# A nanobody against the anti-sigma F factor antagonist

The target, anti-sigma F factor antagonist from Bacillota: MKYQVQENCLTIFLPGELDHHNAEEIRKESDHLIEHNHIRYVIFDFADTKFCDSSGIGVIMGRYRKIYMLGGEVCAVHTSERIRKILMMSGVTKIMQIYEEEK

The starting nanobody: QVQLVESGGGLVQAGGSLRLSCAASGFTLDDYTMAWFRRAPGKEREFVAAILPSGGRIFYTDSVKGRFTISRDHAKNTVSLQMNSLRPEDTAVYYCAAGESDFLFQRYFEYWGQGTRVTVSA

Folding the sequences together gives this model.
Amino acid sequence: MKYQVQENCLTIFLPGELDHHNAEEIRKESDHLIEHNHIRYVIFDFADTKFCDSSGIGVIMGRYRKIYMLGGEVCAVHTSERIRKILMMSGVTKIMQIYEEEK
Amino acid sequence: QVQLVESGGGLVQAGGSLRLSCAASGFTLDDYTMAWFRRAPGKEREFVAAILPSGGRIFYTDSVKGRFTISRDHAKNTVSLQMNSLRPEDTAVYYCAAGESDFLFQRYFEYWGQGTRVTVSA
């Protein structure tokens, strides 16, 4: 899993396809990082992500629930139009803001 | 002593426009990430827009994209939020914030204004 920790913030650089093949690894590694680094804020970076299925949505929701119970926040950055639509249709945007950079 | 003072809130009909302004004193805002947050009735405070000091990179929450514009006036030491095509869902108290970090979570903002109320009627 590609990531960065800075202060209480974990940035997860999501793979090109966020699916069954990588969901468990992301869950396990992020659990470890959240617990050992006292993470309260998670940024999901979708810059390289072209596809996200129900397994990928499950990973995002699981990280949200963990961080929510700790009193923290999560957000998404660098979403493509396709990924934004997937997040909206799945209901993830009801619990997580998408931050959009102006060019 | 550092202060942020918001102004420009008010009552407007849906589809209308408002311009919020935030005056900074006790520091030069050029070196800070400046942001607007809002709190709607019964909801938690949420991010609206930010302008970073490095390169002036600008971020918006997706629900305001294309309708709101954040800008900075270095000469007046102010940051503004132009709000167009307002919707009833934009009704909130709007807060100006300043932080030294590039992270956009409210926890990373050290200085906050008192807020200005925006009400958008149907």

The site lay mostly on the target's strands and loops. Binder residues Ile58, Tyr60 and Asp62 formed backbone hydrogen bonds with the target's Glu102, Glu100 and Ile98, along its acidic C-terminal stretch. The binder's third complementarity-determining loop, CDR3, covered a largely nonpolar target patch of Cys9, Tyr41, Ile43, Val74 and Cys75, bordered by Glu73. Numbering runs sequentially along each chain and follows no antibody scheme.

All complexes here were modelled, and all outcomes are predictions drawn from them, not measurements. Each variant was built on and compared with the template, the best design up to that point.

## The CDR2 edge and the CDR3 patch

I58M+L104I probably impaired binding severely, according to the prediction. Binder Ile58 had rested against target Glu102, and binder Leu104 against target Tyr99. Both replacements kept the nonpolar character but changed the shape. The variant could not be placed reliably on the target, so the cause remained open.

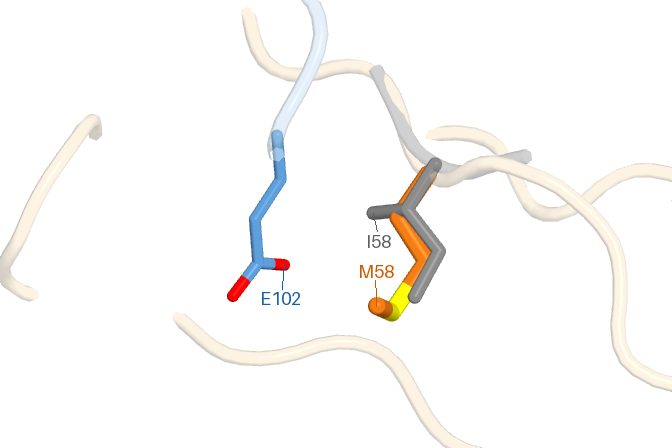
I58M beside target Glu102, with the variant laid onto the earlier pose, the old side chain gray, the new one orange and the target blue. Dashes in these pictures mark polar contacts in a single prediction; some don't hold up in repeat predictions, and the text doesn't count them.

F59R+F103L made the nanobody a much poorer predicted binder. Its Phe59 had touched target Glu101, while its Phe103 had covered target Gln6, Cys9 and Ile43. Arginine might seem a natural partner for glutamate, but no dependable pose emerged to show whether they paired.

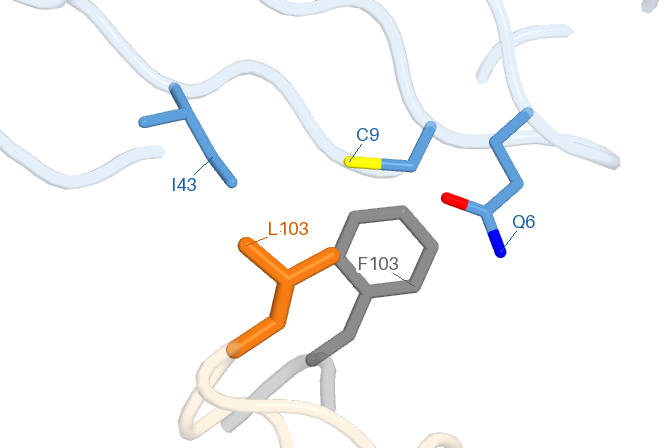
F103L with target Gln6, Cys9 and Ile43.

F105K appeared to impair modelled binding. Binder Phe105 had sat among the target's Tyr41, Ile43, Glu73, Val74 and Cys75. The lysine's placement was uncertain, but a flexible, charged chain was presumably a poor substitute for a flat ring on this surface.

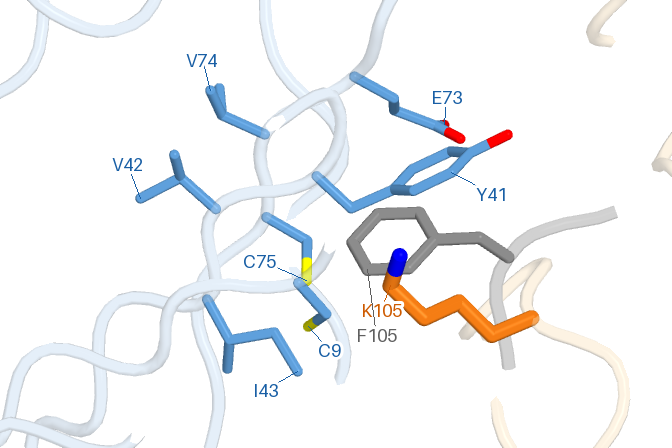
F105K with the target patch around Tyr41, Ile43 and Cys75.

F59L+F105W sharply lowered predicted affinity. It put a smaller side chain by target Glu101 and a larger ring on the nonpolar patch, and left no trustworthy pose. Tryptophan may have been too bulky, although its effect could not be separated from the leucine's.

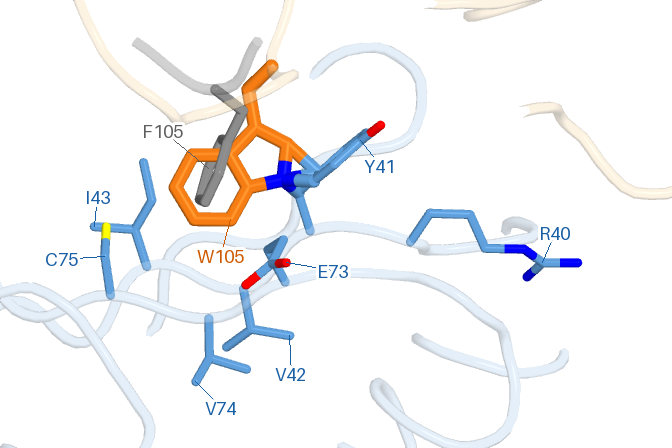
F105W with target residues including Tyr41, Ile43, Glu73 and Cys75.

## Around target Glu73, Tyr41 and Tyr99

Against the template, Q106K+Y108F was computed to bind far better. Binder Gln106 had hydrogen-bonded to target Glu73; Lys106 lay against it and formed a salt bridge, a pairing of opposite charges. Binder Phe108 kept the contact with target Tyr41 without the tyrosine hydroxyl. The charge pair was a plausible source of the gain, though neither mutation was tested alone. This variant became the template.

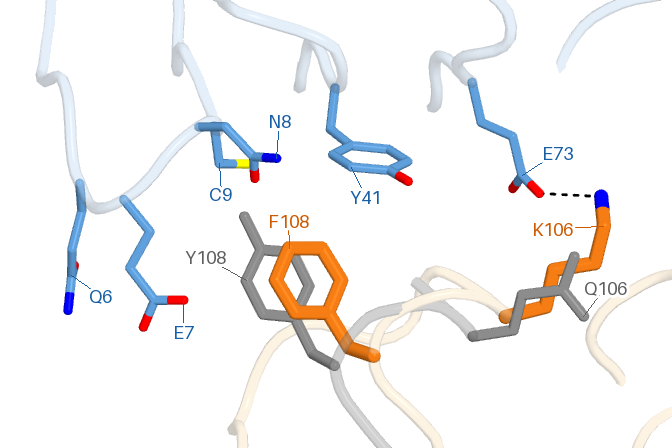
Q106K+Y108F with target residues including Tyr41 and Glu73.

F59Y+L104F was expected to weaken binding. The new rings still met target Glu101 and Tyr99, respectively, but binder Asp62 lost contact with target Arg84, and binder Lys106 no longer nestled against target Glu73. The added bulk may have disturbed the fit elsewhere.

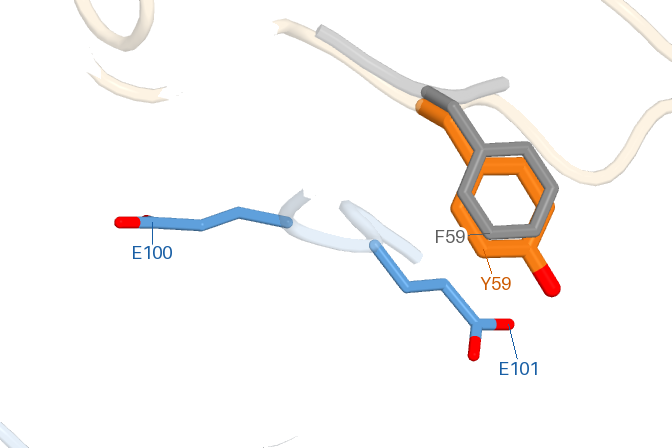
F59Y with target Glu100 and Glu101.

P53R+R107A probably improved binding, by the model's account. Binder position 53, in CDR2, had no lasting target contact as proline or arginine. In CDR3, Ala107 touched target Tyr41 as Arg107 had, suggesting that a methyl group sufficed there. The contacts did not explain the gain, and both mutations passed into the template.

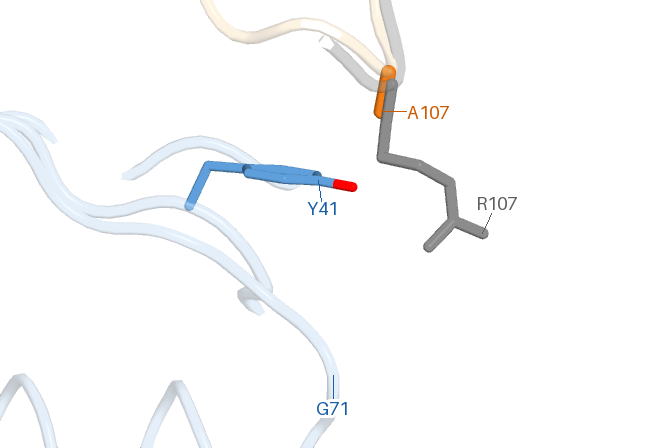
R107A with target Tyr41 and Gly71.

F59Y+L104W made the nanobody bind far worse in the prediction. Binder Tyr59 gained a hydrogen bond to target Glu101 but left target Tyr99, which Phe59 touched in this template, and binder Trp104 extended to target Val77. Meanwhile, binder Lys106 lost its salt bridge and binder Phe47 its backbone hydrogen bond to target Gln97. The new contacts seemed to come at the expense of more useful ones.

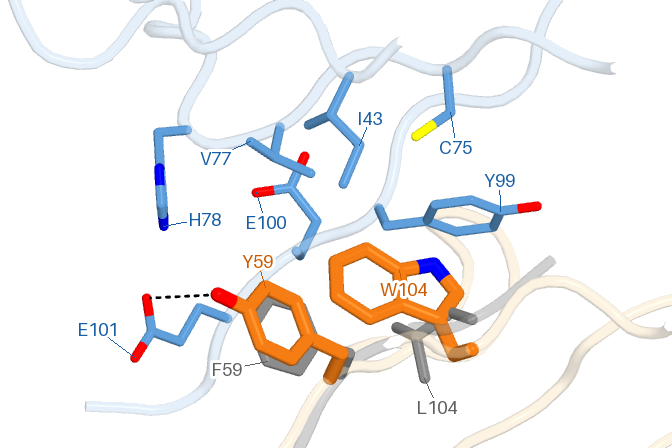
F59Y+L104W with target residues including Val77, Tyr99 and Glu101.

## CDR3 on the nonpolar surface

F103M+F105R appeared to impair computed binding greatly. Binder Arg105 formed a salt bridge with target Glu73 but gave up the rest of the patch, and binder Met103 moved over to target Tyr41, Gly72 and Glu73. The whole pose shifted, breaking hydrogen bonds to target Gln97 and Ile98. Charge pairing apparently could not make up for the lost fit.

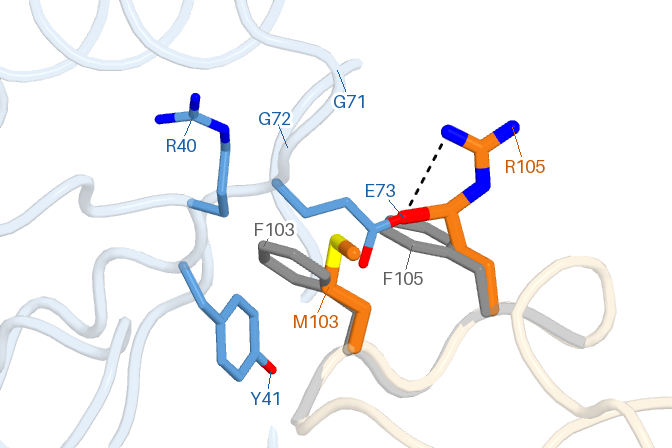
F103M+F105R near target Tyr41, Gly72 and Glu73, with the old binder laid onto the new pose.

A107V lowered predicted affinity. Binder Val107 touched target Tyr41 just as alanine had, so the contacts offered no explanation. A branched side chain may have suited the loop less well.

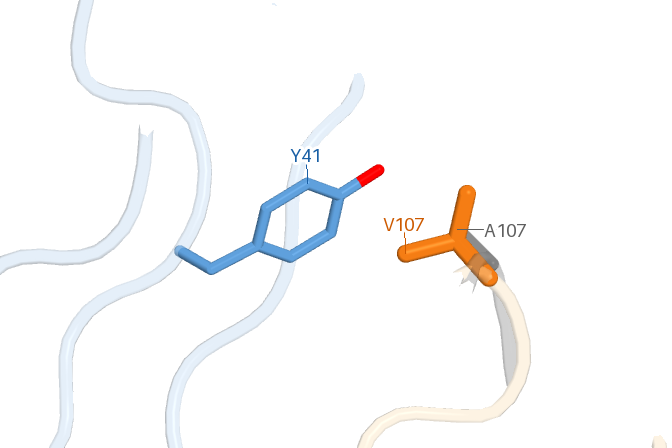
A107V with target Tyr41.

Compared with the template, F59M+F103W came out about equal in modelled binding. Binder Met59 kept target Tyr99 and Glu101 and also reached Glu100. Binder Trp103 retained the old ring's partners and added a hydrogen bond to target Glu7, while binder Asp62 formed a salt bridge with target Arg84. The extra contacts brought no net benefit, and the template stayed as it was.

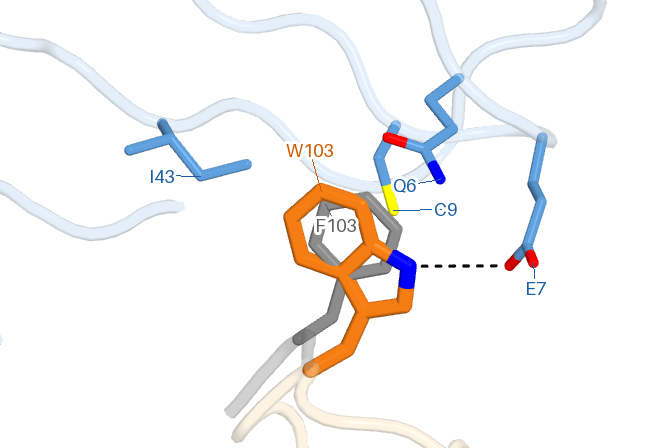
F103W with target Gln6, Glu7, Cys9 and Ile43.

## The acidic stretch and the neighbouring patch

F59R was expected to weaken binding. Binder Arg59 formed a salt bridge with target Glu101 but lost the phenylalanine's contact with target Tyr99. This single mutation suggested that nonpolar packing was worth more here than a charge pair, which must compete with water.

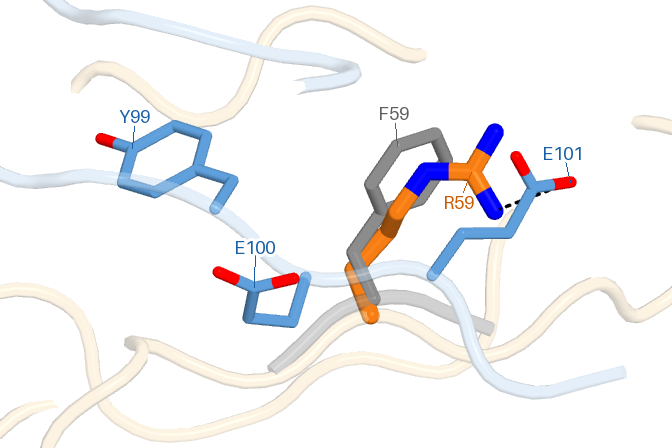
F59R with target Tyr99, Glu100 and Glu101.

F59Y+F105T probably impaired binding badly, the prediction indicated. It added a hydroxyl near target Glu101 and replaced the ring on the nonpolar patch with a small, polar side chain. No reliable pose was found. Poor coverage of the patch was a likely cause, though F59Y may have contributed.

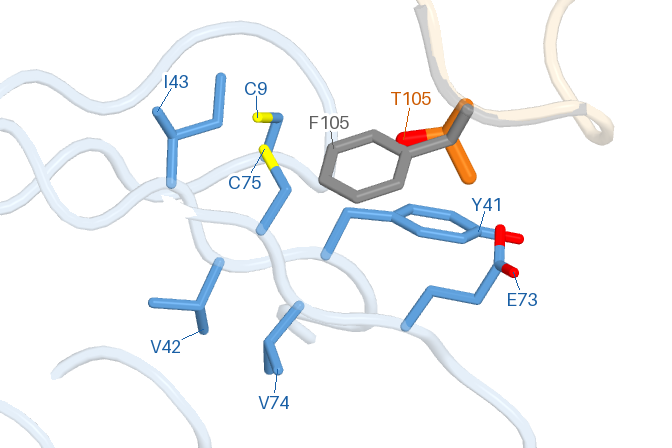
F105T near target Tyr41, Ile43 and Cys75, with the variant laid onto the earlier pose.

F105L made the nanobody a far weaker predicted binder. Its Leu105 still reached target Tyr41, Glu73 and Cys75 but not Ile43 or Val74, and its Lys106 lost the salt bridge. Being nonpolar was apparently insufficient: the phenyl ring seemed both to span the patch and to help position its neighbour.

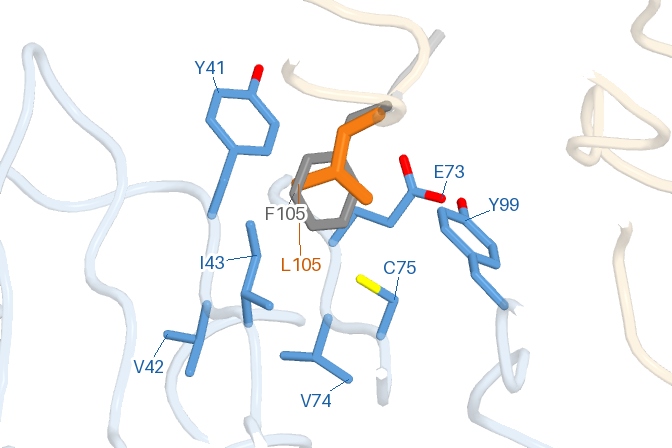
F105L with target residues including Tyr41, Ile43, Val74 and Cys75.

I58G+F59K appeared to impair modelled binding severely. Binder Gly58 kept the backbone hydrogen bond to target Glu102 but had no side chain to lay against it. Binder Lys59 paired with target Glu101 and lost target Tyr99, as arginine had. Glycine's flexibility may also have loosened this segment.

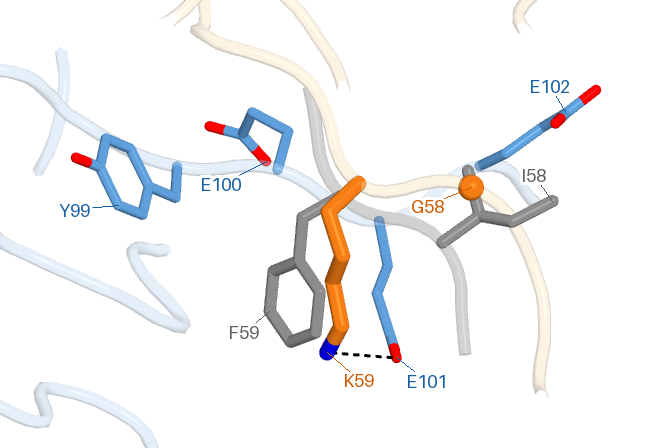
I58G+F59K with target Tyr99, Glu100, Glu101 and Glu102.

I58H+F59Y greatly lowered computed affinity. Binder His58 likewise preserved the backbone bond but lost the packing against target Glu102. Binder Tyr59 kept the old contacts and added a hydrogen bond to target Glu101. The result hinted that isoleucine's side chain mattered, although position 58 was never mutated alone.

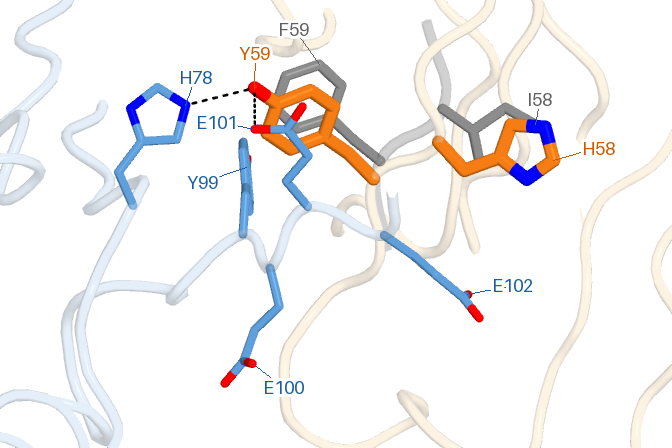
I58H+F59Y with target residues including Tyr99, Glu101 and Glu102.

Relative to the template, R57D+F103M was predicted to bind worse. Binder Arg57, in CDR2, had formed a salt bridge with target Glu101, whereas Asp57 set a negative charge beside it. Binder Met103 kept target Cys9 but lost Gln6 and Ile43. Repulsion, reduced packing or both could have been responsible.

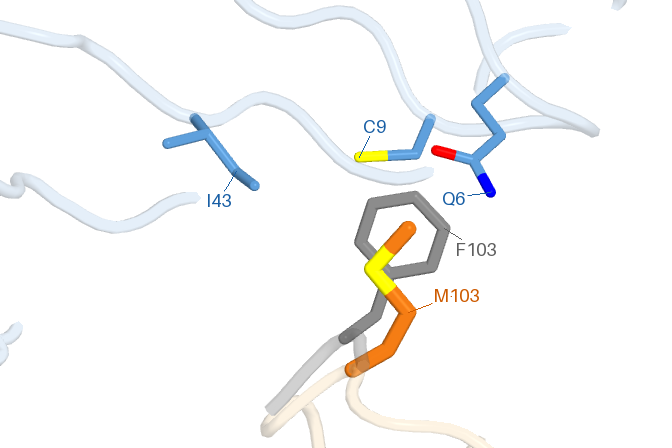
F103M with target Gln6, Cys9 and Ile43.

F103I was expected to strengthen binding. Binder Ile103 kept target Gln6 and Cys9 and released Ile43, while binder Phe105 gained contact with target Val42, and binder Phe108 with target Glu7. The compact side chain may have let the nearby rings settle more closely. The mutation was kept.

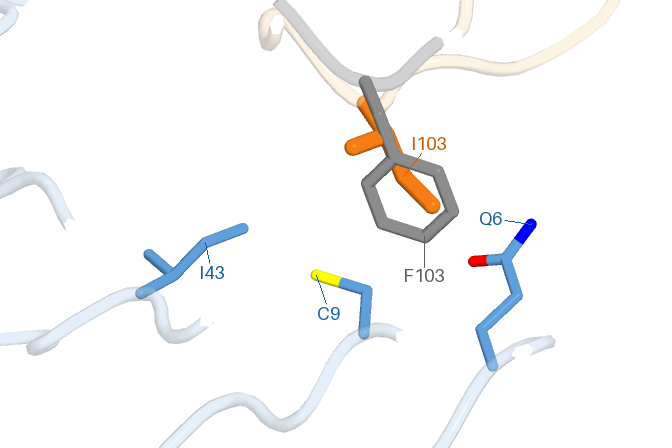
F103I with target Gln6, Cys9 and Ile43.

## The whole interface

The best design carried P53R+F103I+Q106K+R107A+Y108F. It was predicted to bind far better than the starting nanobody, and its interface was modelled with confidence.

Its sequence: QVQLVESGGGLVQAGGSLRLSCAASGFTLDDYTMAWFRRAPGKEREFVAAILRSGGRIFYTDSVKGRFTISRDHAKNTVSLQMNSLRPEDTAVYYCAAGESDILFKAFFEYWGQGTRVTVSA

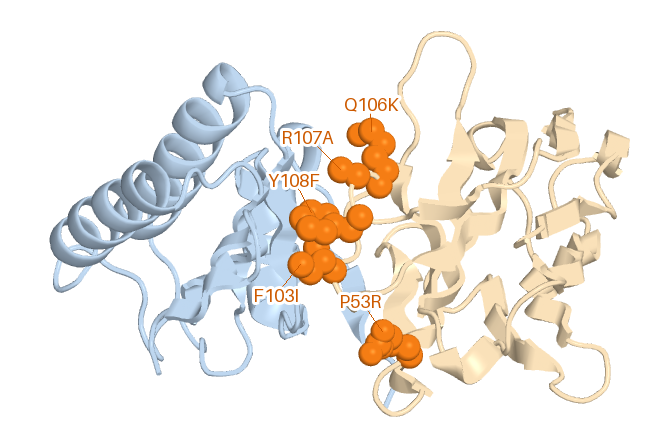
The final complex, with the target pale blue, the binder pale orange and the side chains that differ from the start as orange spheres.

On the target's nonpolar patch, the predictions favored phenylalanine at binder position 105; every variant with a smaller, larger or charged replacement fared worse. Around it they favored isoleucine at 103, leucine at 104 against target Tyr99, and alanine over valine at 107. Binder Lys106 opposite target Glu73 and binder Phe108 against target Tyr41 were favored as a pair.

Along the acidic stretch, the favored designs kept the backbone pairing through binder positions 58, 60 and 62, with binder Arg57 and Lys65 facing target glutamates. They also kept nonpolar binder side chains, Ile58 against target Glu102 and Phe59 across target Tyr99 and Glu101. Variants with an acid at binder position 57 or an aromatic ring at 104 did poorly, though each carried a second mutation. Above all, the predictions argued against trading the packing at binder positions 59 and 105 for a new salt bridge.